# Design review: a minibinder against an Echinococcus calcium-binding protein

Target sequence: MHIYHRIERALSTLLSTTNMPSAVEAFLQSVDKDGSGTIDTKELLAALGESGLDEKLVQEFINEHDKDHDGQLNLKELKDFLASCGCL

Starting binder: SVKVEMIKLFISAMIKLKDLKRLVKEGKSSKKELRRKARNVRRVFEKMMRATGVNSYDSLLRAAGILFGGKMERNVRKMIEEHEEIAKMLN

This is the structural model for those sequences.
């Protein structure tokens, strides 16, 4: 138990200095749970977790940024949007 | 984390406020329905205040600037101002 904790702390410190995800990357990872690189309305709605947020409105947000018109949003497009808003 | 929660709340507020603004411009919604949607936008701003541990819009804007930078602070300020204009018109 003790040596295991020391190893875990050392690894955590090393990872935090070399490969720590930004808040934007952490959010994107939470939305794209299956690693597909795209998100649909239900995934984004679930990730936002906001009660009373209309699924139709979330679909309209996705459609507004969905250049392929396949009903899904590319994670790069969402990241670019967040960057334009100053979240990066 | 606080930053991740703020990103979620920012997207949520933007989506809800855009819908409210569209409905106001269309002029076909009842005042009761518009007030309900305005309250829903206000509740997201209140969640932002809780997430950052502040109790005023001025403190929230300062917190957003500290967490993300001036661009995010200006975007949150714009949303609050637009919402306040609509809320005043509905009273």

All structures and outcomes here were predicted by computation, not measured in a laboratory.

## Step 1: Lys18→Arg

Mutation Lys18→Arg left predicted target binding preserved. Either side chain, projecting from binder helix 1, formed a salt bridge with target Glu64, so the two positive charges appeared interchangeable. The starting design remained the reference, the best design so far and the basis for the next mutation.

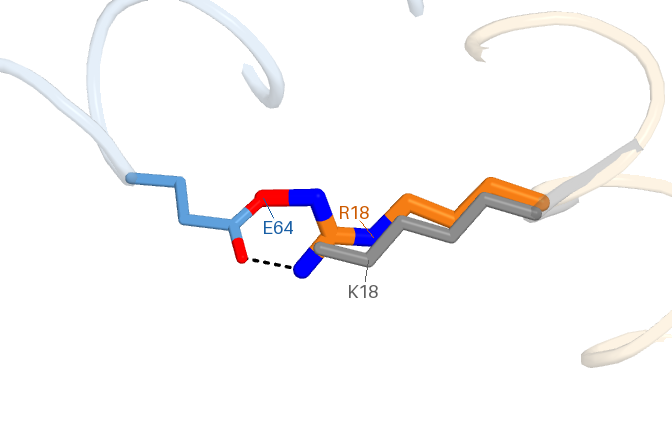
Lys18→Arg beside target Glu64, with the old side chain gray, the new one orange and the target blue. These views use one predicted model apiece and draw its polar contacts as dashes; the text counts only contacts that most of the models share.

## Step 2: Met14→Tyr

Introduced into binder helix 1, Met14→Tyr improved the predicted affinity. Methionine had rested against target Phe61 and Phe81. Tyrosine kept those contacts and also reached target Glu64, forming a hydrogen bond. A ring with a polar tip probably suited this aromatic patch with an acidic edge. The variant became the reference.

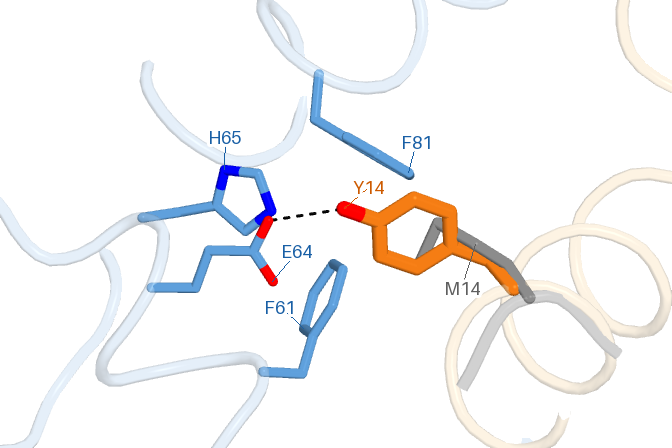
Met14→Tyr among target Phe61, Glu64, His65 and Phe81.

## Step 3: Asp19→Asn

Against the target, the Asp19→Asn variant was predicted to perform on par with the reference. The neutral amide on helix 1 still touched target Leu57 and removed a negative charge near target Glu60, while binder Lys47 lost its packing against target Glu50. Any relief of repulsion brought no net benefit, and Asp19 stayed.

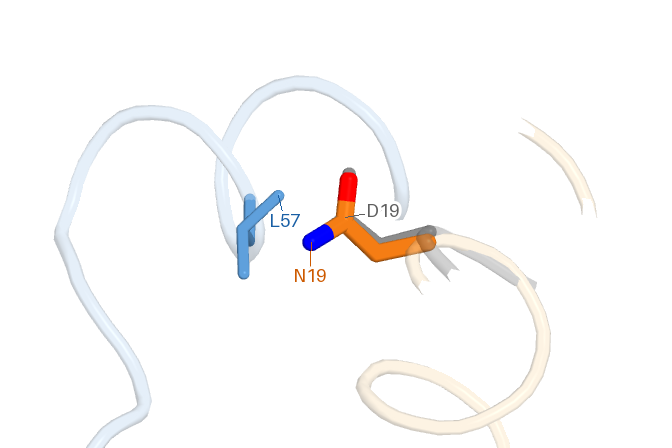
Asp19→Asn beside target Leu57.

## Step 4: Ile7→Phe

With Ile7→Phe, predicted target binding was diminished. Both side chains reached from helix 1 into the hydrophobic pocket of target Ala23, Val24, Phe27, Leu82 and Cys87. Elsewhere, binder Ile11 gained contact with target Phe61 and binder Asn75 with target Cys85, but binder Val4 left target Ala23. The bulkier ring may have changed how the helix sat. Ile7 was retained.

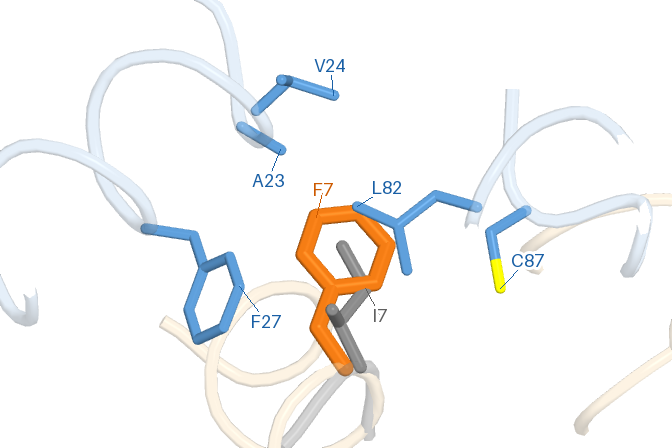
Ile7→Phe among target Ala23, Val24, Phe27, Leu82 and Cys87, with the old binder overlaid on the new pose.

## Step 5: Lys71→Arg

Placed in binder helix 4, Lys71→Arg conserved the modelled affinity. Lysine had lain along target Ser84, Cys85 and Gly86, hydrogen-bonding to the Ser84 backbone. Arginine touched only Cys85 and Gly86, which suggested that the hydrogen bond was dispensable. The reference was unchanged.

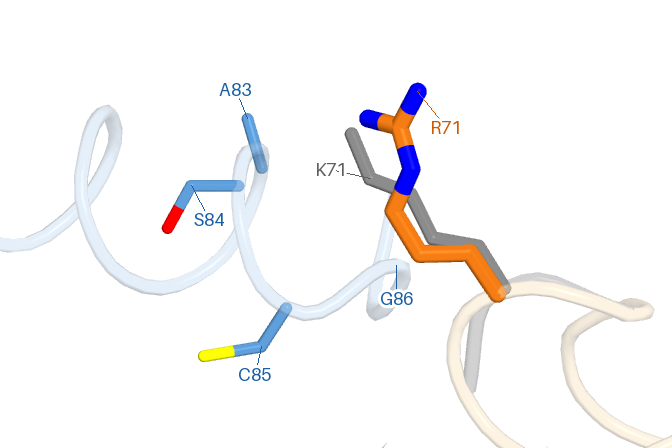
Lys71→Arg near target Ala83, Ser84, Cys85 and Gly86.

## Step 6: Val44→Asn

The Val44→Asn variant matched the reference in predicted binding. Valine on helix 2 had leaned against target Glu50, whereas asparagine only grazed it, and binder Lys47 also lost its packing there. These contacts seemed to contribute little. The mutation was not carried forward.

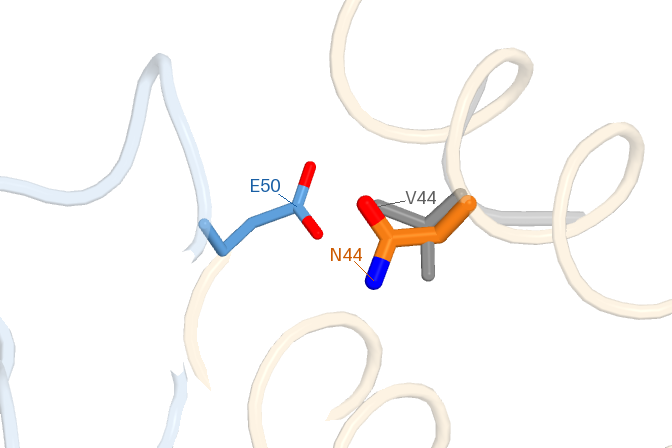
Val44→Asn beside target Glu50.

## Step 7: Lys47→Leu

In the Lys47→Leu mutant, computed target binding was preserved. Leucine gave up the salt bridge from helix 2 to target Glu50 and scarcely reached that residue, while binder Lys16 and Val44 stopped packing against it. The ion pair apparently added little, as is common when water competes for the charges. Lys47 stayed.

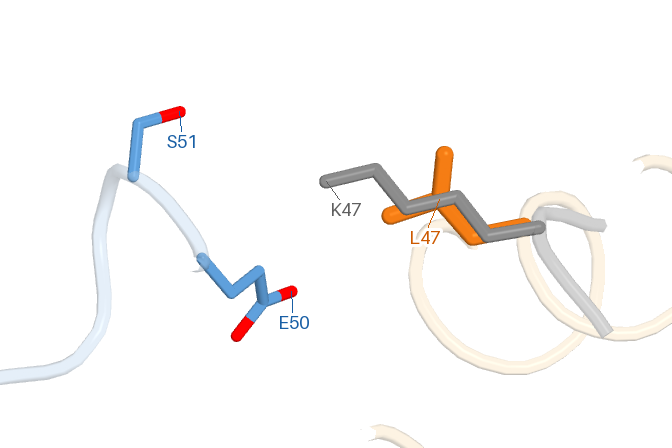
Lys47→Leu near target Glu50 and Ser51.

## Step 8: Lys3→Met

Introduced near the start of binder helix 1, Lys3→Met left the expected affinity conserved. Methionine met target Ala23 as lysine had, so this contact probably relied on the nonpolar stretch of the side chain rather than its charge. The reference stood.

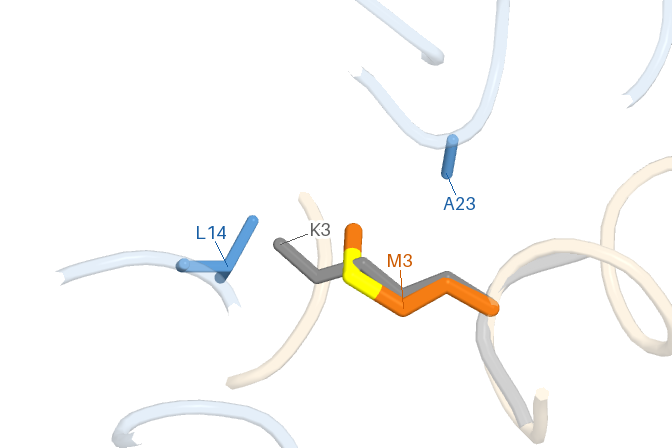
Lys3→Met near target Leu14 and Ala23, with the old binder overlaid on the new pose.

## Step 9: Lys71→Trp

Against the target, the Lys71→Trp variant was predicted to perform worse than the reference. Tryptophan on helix 4 kept only target Gly86, losing the backbone hydrogen bond and the contacts with Ser84 and Cys85. Because arginine had lost Ser84 without penalty, the likelier causes were the missing Cys85 contact, the lost charge or the rigid ring's poor fit. Lys71 was retained.

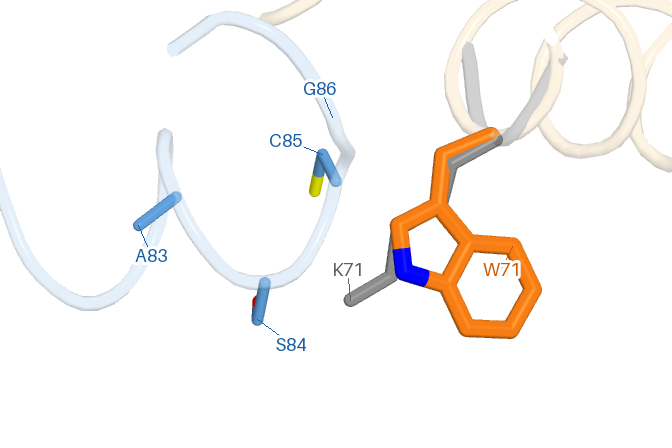
Lys71→Trp near target Ala83, Ser84, Cys85 and Gly86.

## Step 10: Lys8→Asn

Mutation Lys8→Asn diminished predicted target binding. Lysine on helix 1 had lain against target Phe27; asparagine kept that contact and added target Leu48, so the contacts did not explain the decline. Asparagine's low helix propensity, or its polar amide beside hydrophobic residues, may have contributed. The mutation was dropped.

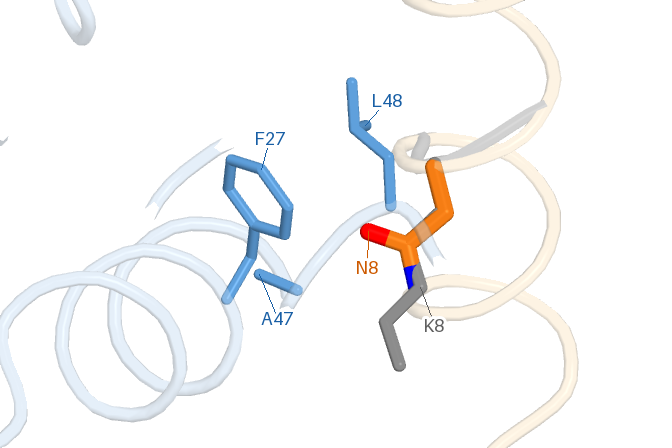
Lys8→Asn among target Phe27, Ala47 and Leu48.

## Step 11: Ile11→Ser

Built into binder helix 1, Ile11→Ser gave a conserved predicted affinity. Isoleucine had nestled against target Phe27, Leu48 and Leu82, whereas serine only brushed Leu48, Phe81 and Leu82. Binder Asn75 gained packing against target Cys85, and binder Lys71 lost its hydrogen bond to target Ser84. The contacts left it unclear why losing so much hydrophobic surface was tolerated. Ile11 stayed.

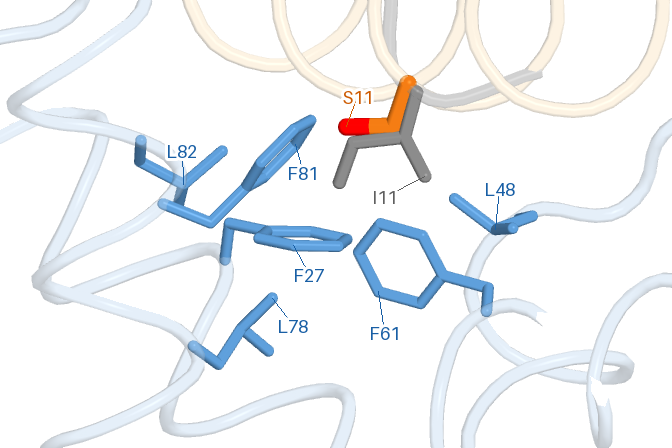
Ile11→Ser among target Phe27, Leu48, Phe61, Leu78, Phe81 and Leu82.

## Step 12: Asn75→Val

The Asn75→Val variant performed level with the reference in the predictions. On helix 4, a hydrogen bond to the backbone of target Cys85 gave way to nonpolar contact with the same residue, perhaps an even trade. Binder Ile7 also parted from target Cys87, and binder Lys71 lost its packing against target Ser84. The mutation was not kept.

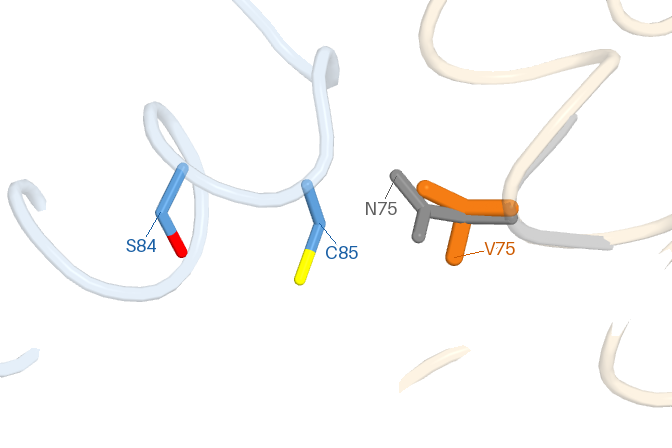
Asn75→Val beside target Ser84 and Cys85.

## Step 13: Ile7→Trp

With Ile7→Trp, predicted target binding was greatly diminished. Tryptophan kept isoleucine's pocket neighbours and added target Leu88, while binder Lys8 and Ile11 gained target Ala47 and Phe61, respectively. However, binder Val4 lost target Ala23, and binder Met72 lost target Gly86. The penalty grew with size from phenylalanine to tryptophan, suggesting an overfilled pocket despite the added contacts. Ile7 again stayed.

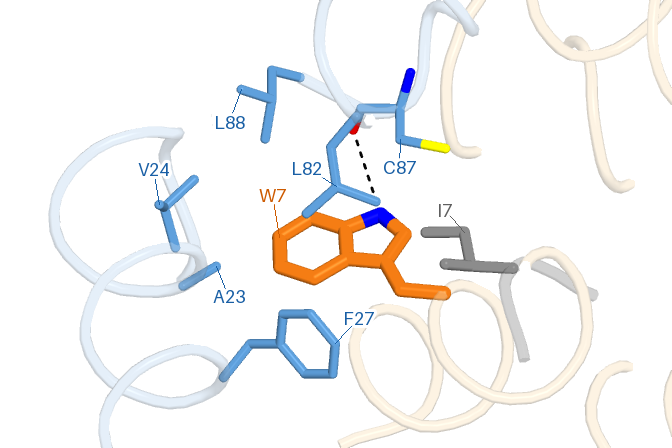
Ile7→Trp among target Ala23, Val24, Phe27, Leu82, Cys87 and Leu88.

## Step 14: Lys16→Leu

Introduced into binder helix 1, Lys16→Leu improved the computed affinity. Lysine had touched the target loop at Glu50, Gly52 and Leu53, with a salt bridge to Glu50 and a hydrogen bond to the Ser51 backbone. Leucine kept only Gly52 and Leu53, and binder Arg22 now lay near the like charge of target Lys56.

The contacts alone did not account for the gain. Leucine may have covered the loop's nonpolar portion without the cost of stripping water from a charge. This variant, carrying Tyr14 and Leu16, became the reference.

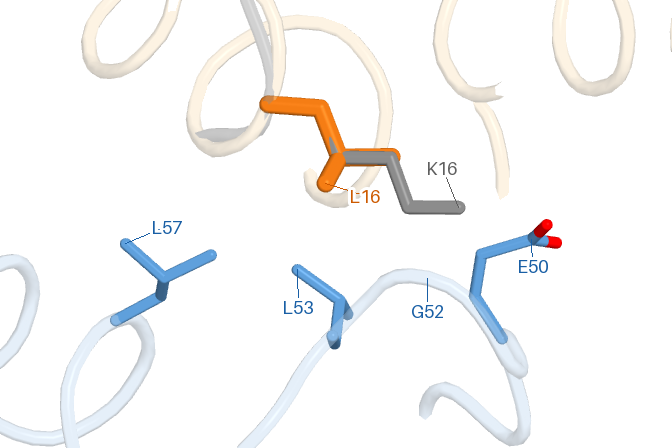
Lys16→Leu near target Glu50, Gly52, Leu53 and Leu57, with the old binder overlaid on the new pose.

## Step 15: Arg22→Lys

Against the target, the Arg22→Lys variant was modelled as on par with the reference. Arginine on helix 1 had sat near target Lys56, while lysine made glancing contact with target Glu60. Neither arrangement seemed to matter much, and Arg22 remained.

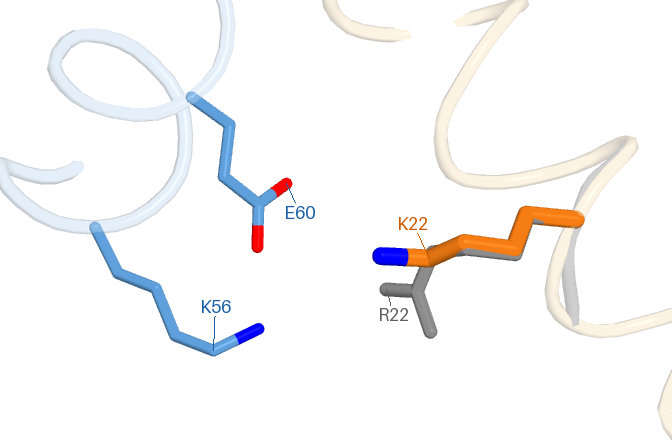
Arg22→Lys near target Lys56 and Glu60.

## Step 16: Asp19→Asn

Mutation Asp19→Asn, now made alongside Leu16, left predicted target binding preserved. As before, asparagine maintained contact with target Leu57 and removed the like charge near target Glu60, reinforcing the inference that this repulsion was minor. The reference was unchanged.

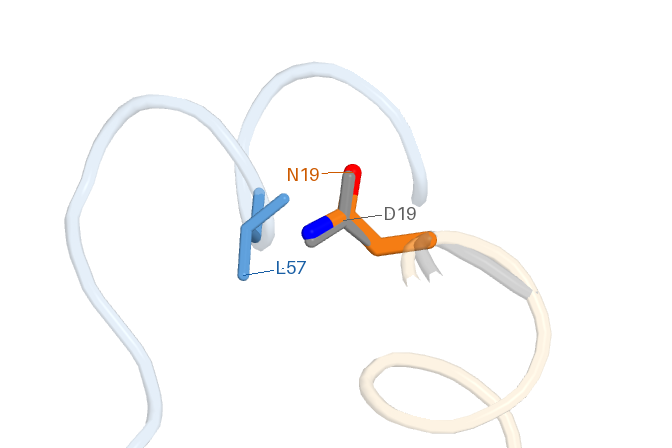
Asp19→Asn next to target Leu57.

## Step 17: Ala51→Phe

Placed in binder helix 2, Ala51→Phe conserved the expected affinity. Neither residue made lasting contact with the target, so the added ring presumably had nothing there to engage. The mutation was not adopted.

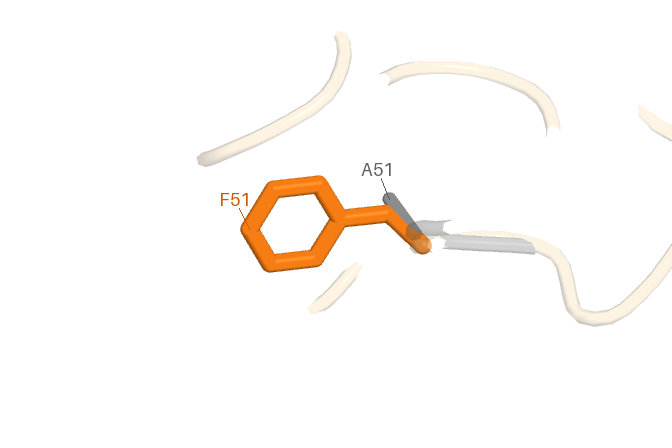
Ala51→Phe, with no target residue near enough to be drawn.

## The final design

The best design overall carried Met14→Tyr and Lys16→Leu. It was predicted to bind far better than the starting binder, and its interface was modelled with confidence.

Final binder: SVKVEMIKLFISAYILLKDLKRLVKEGKSSKKELRRKARNVRRVFEKMMRATGVNSYDSLLRAAGILFGGKMERNVRKMIEEHEEIAKMLN

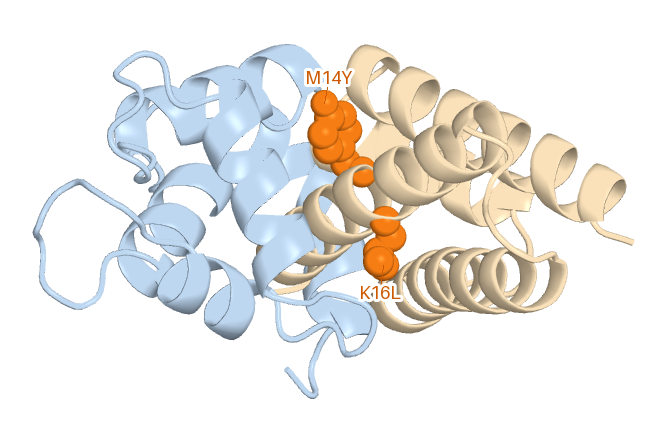
The final complex, with the target pale blue, the binder pale orange and the side chains from Met14→Tyr and Lys16→Leu as orange spheres.

## What this target wants from a binder

The predictions favored an interface carried by binder helix 1 along the target's hydrophobic surface. Position 7 did best with a compact aliphatic side chain, isoleucine, near target Phe27 and Leu82. Position 14 favored tyrosine, which could meet target Phe61 and Phe81 while hydrogen-bonding to Glu64. Position 16 favored leucine over lysine against target Gly52 and Leu53, and position 8 favored lysine over asparagine. Binder Phe10 and Ile15 also made hydrophobic contacts but were never varied. On helix 4, position 71 suited a long, flexible, positive side chain beside target Cys85 and Gly86.

The changes to avoid, according to the predictions, were large aromatics at binder position 7, tryptophan at 71 and asparagine at 8. Salt bridges to target Glu50 appeared dispensable, and the mutations tried singly at binder positions 3, 11, 18, 19, 22, 44, 47, 51 and 75 made little difference. Overall, the predictions favored side chains matched in size and chemistry to their site over those that simply touched more of the target.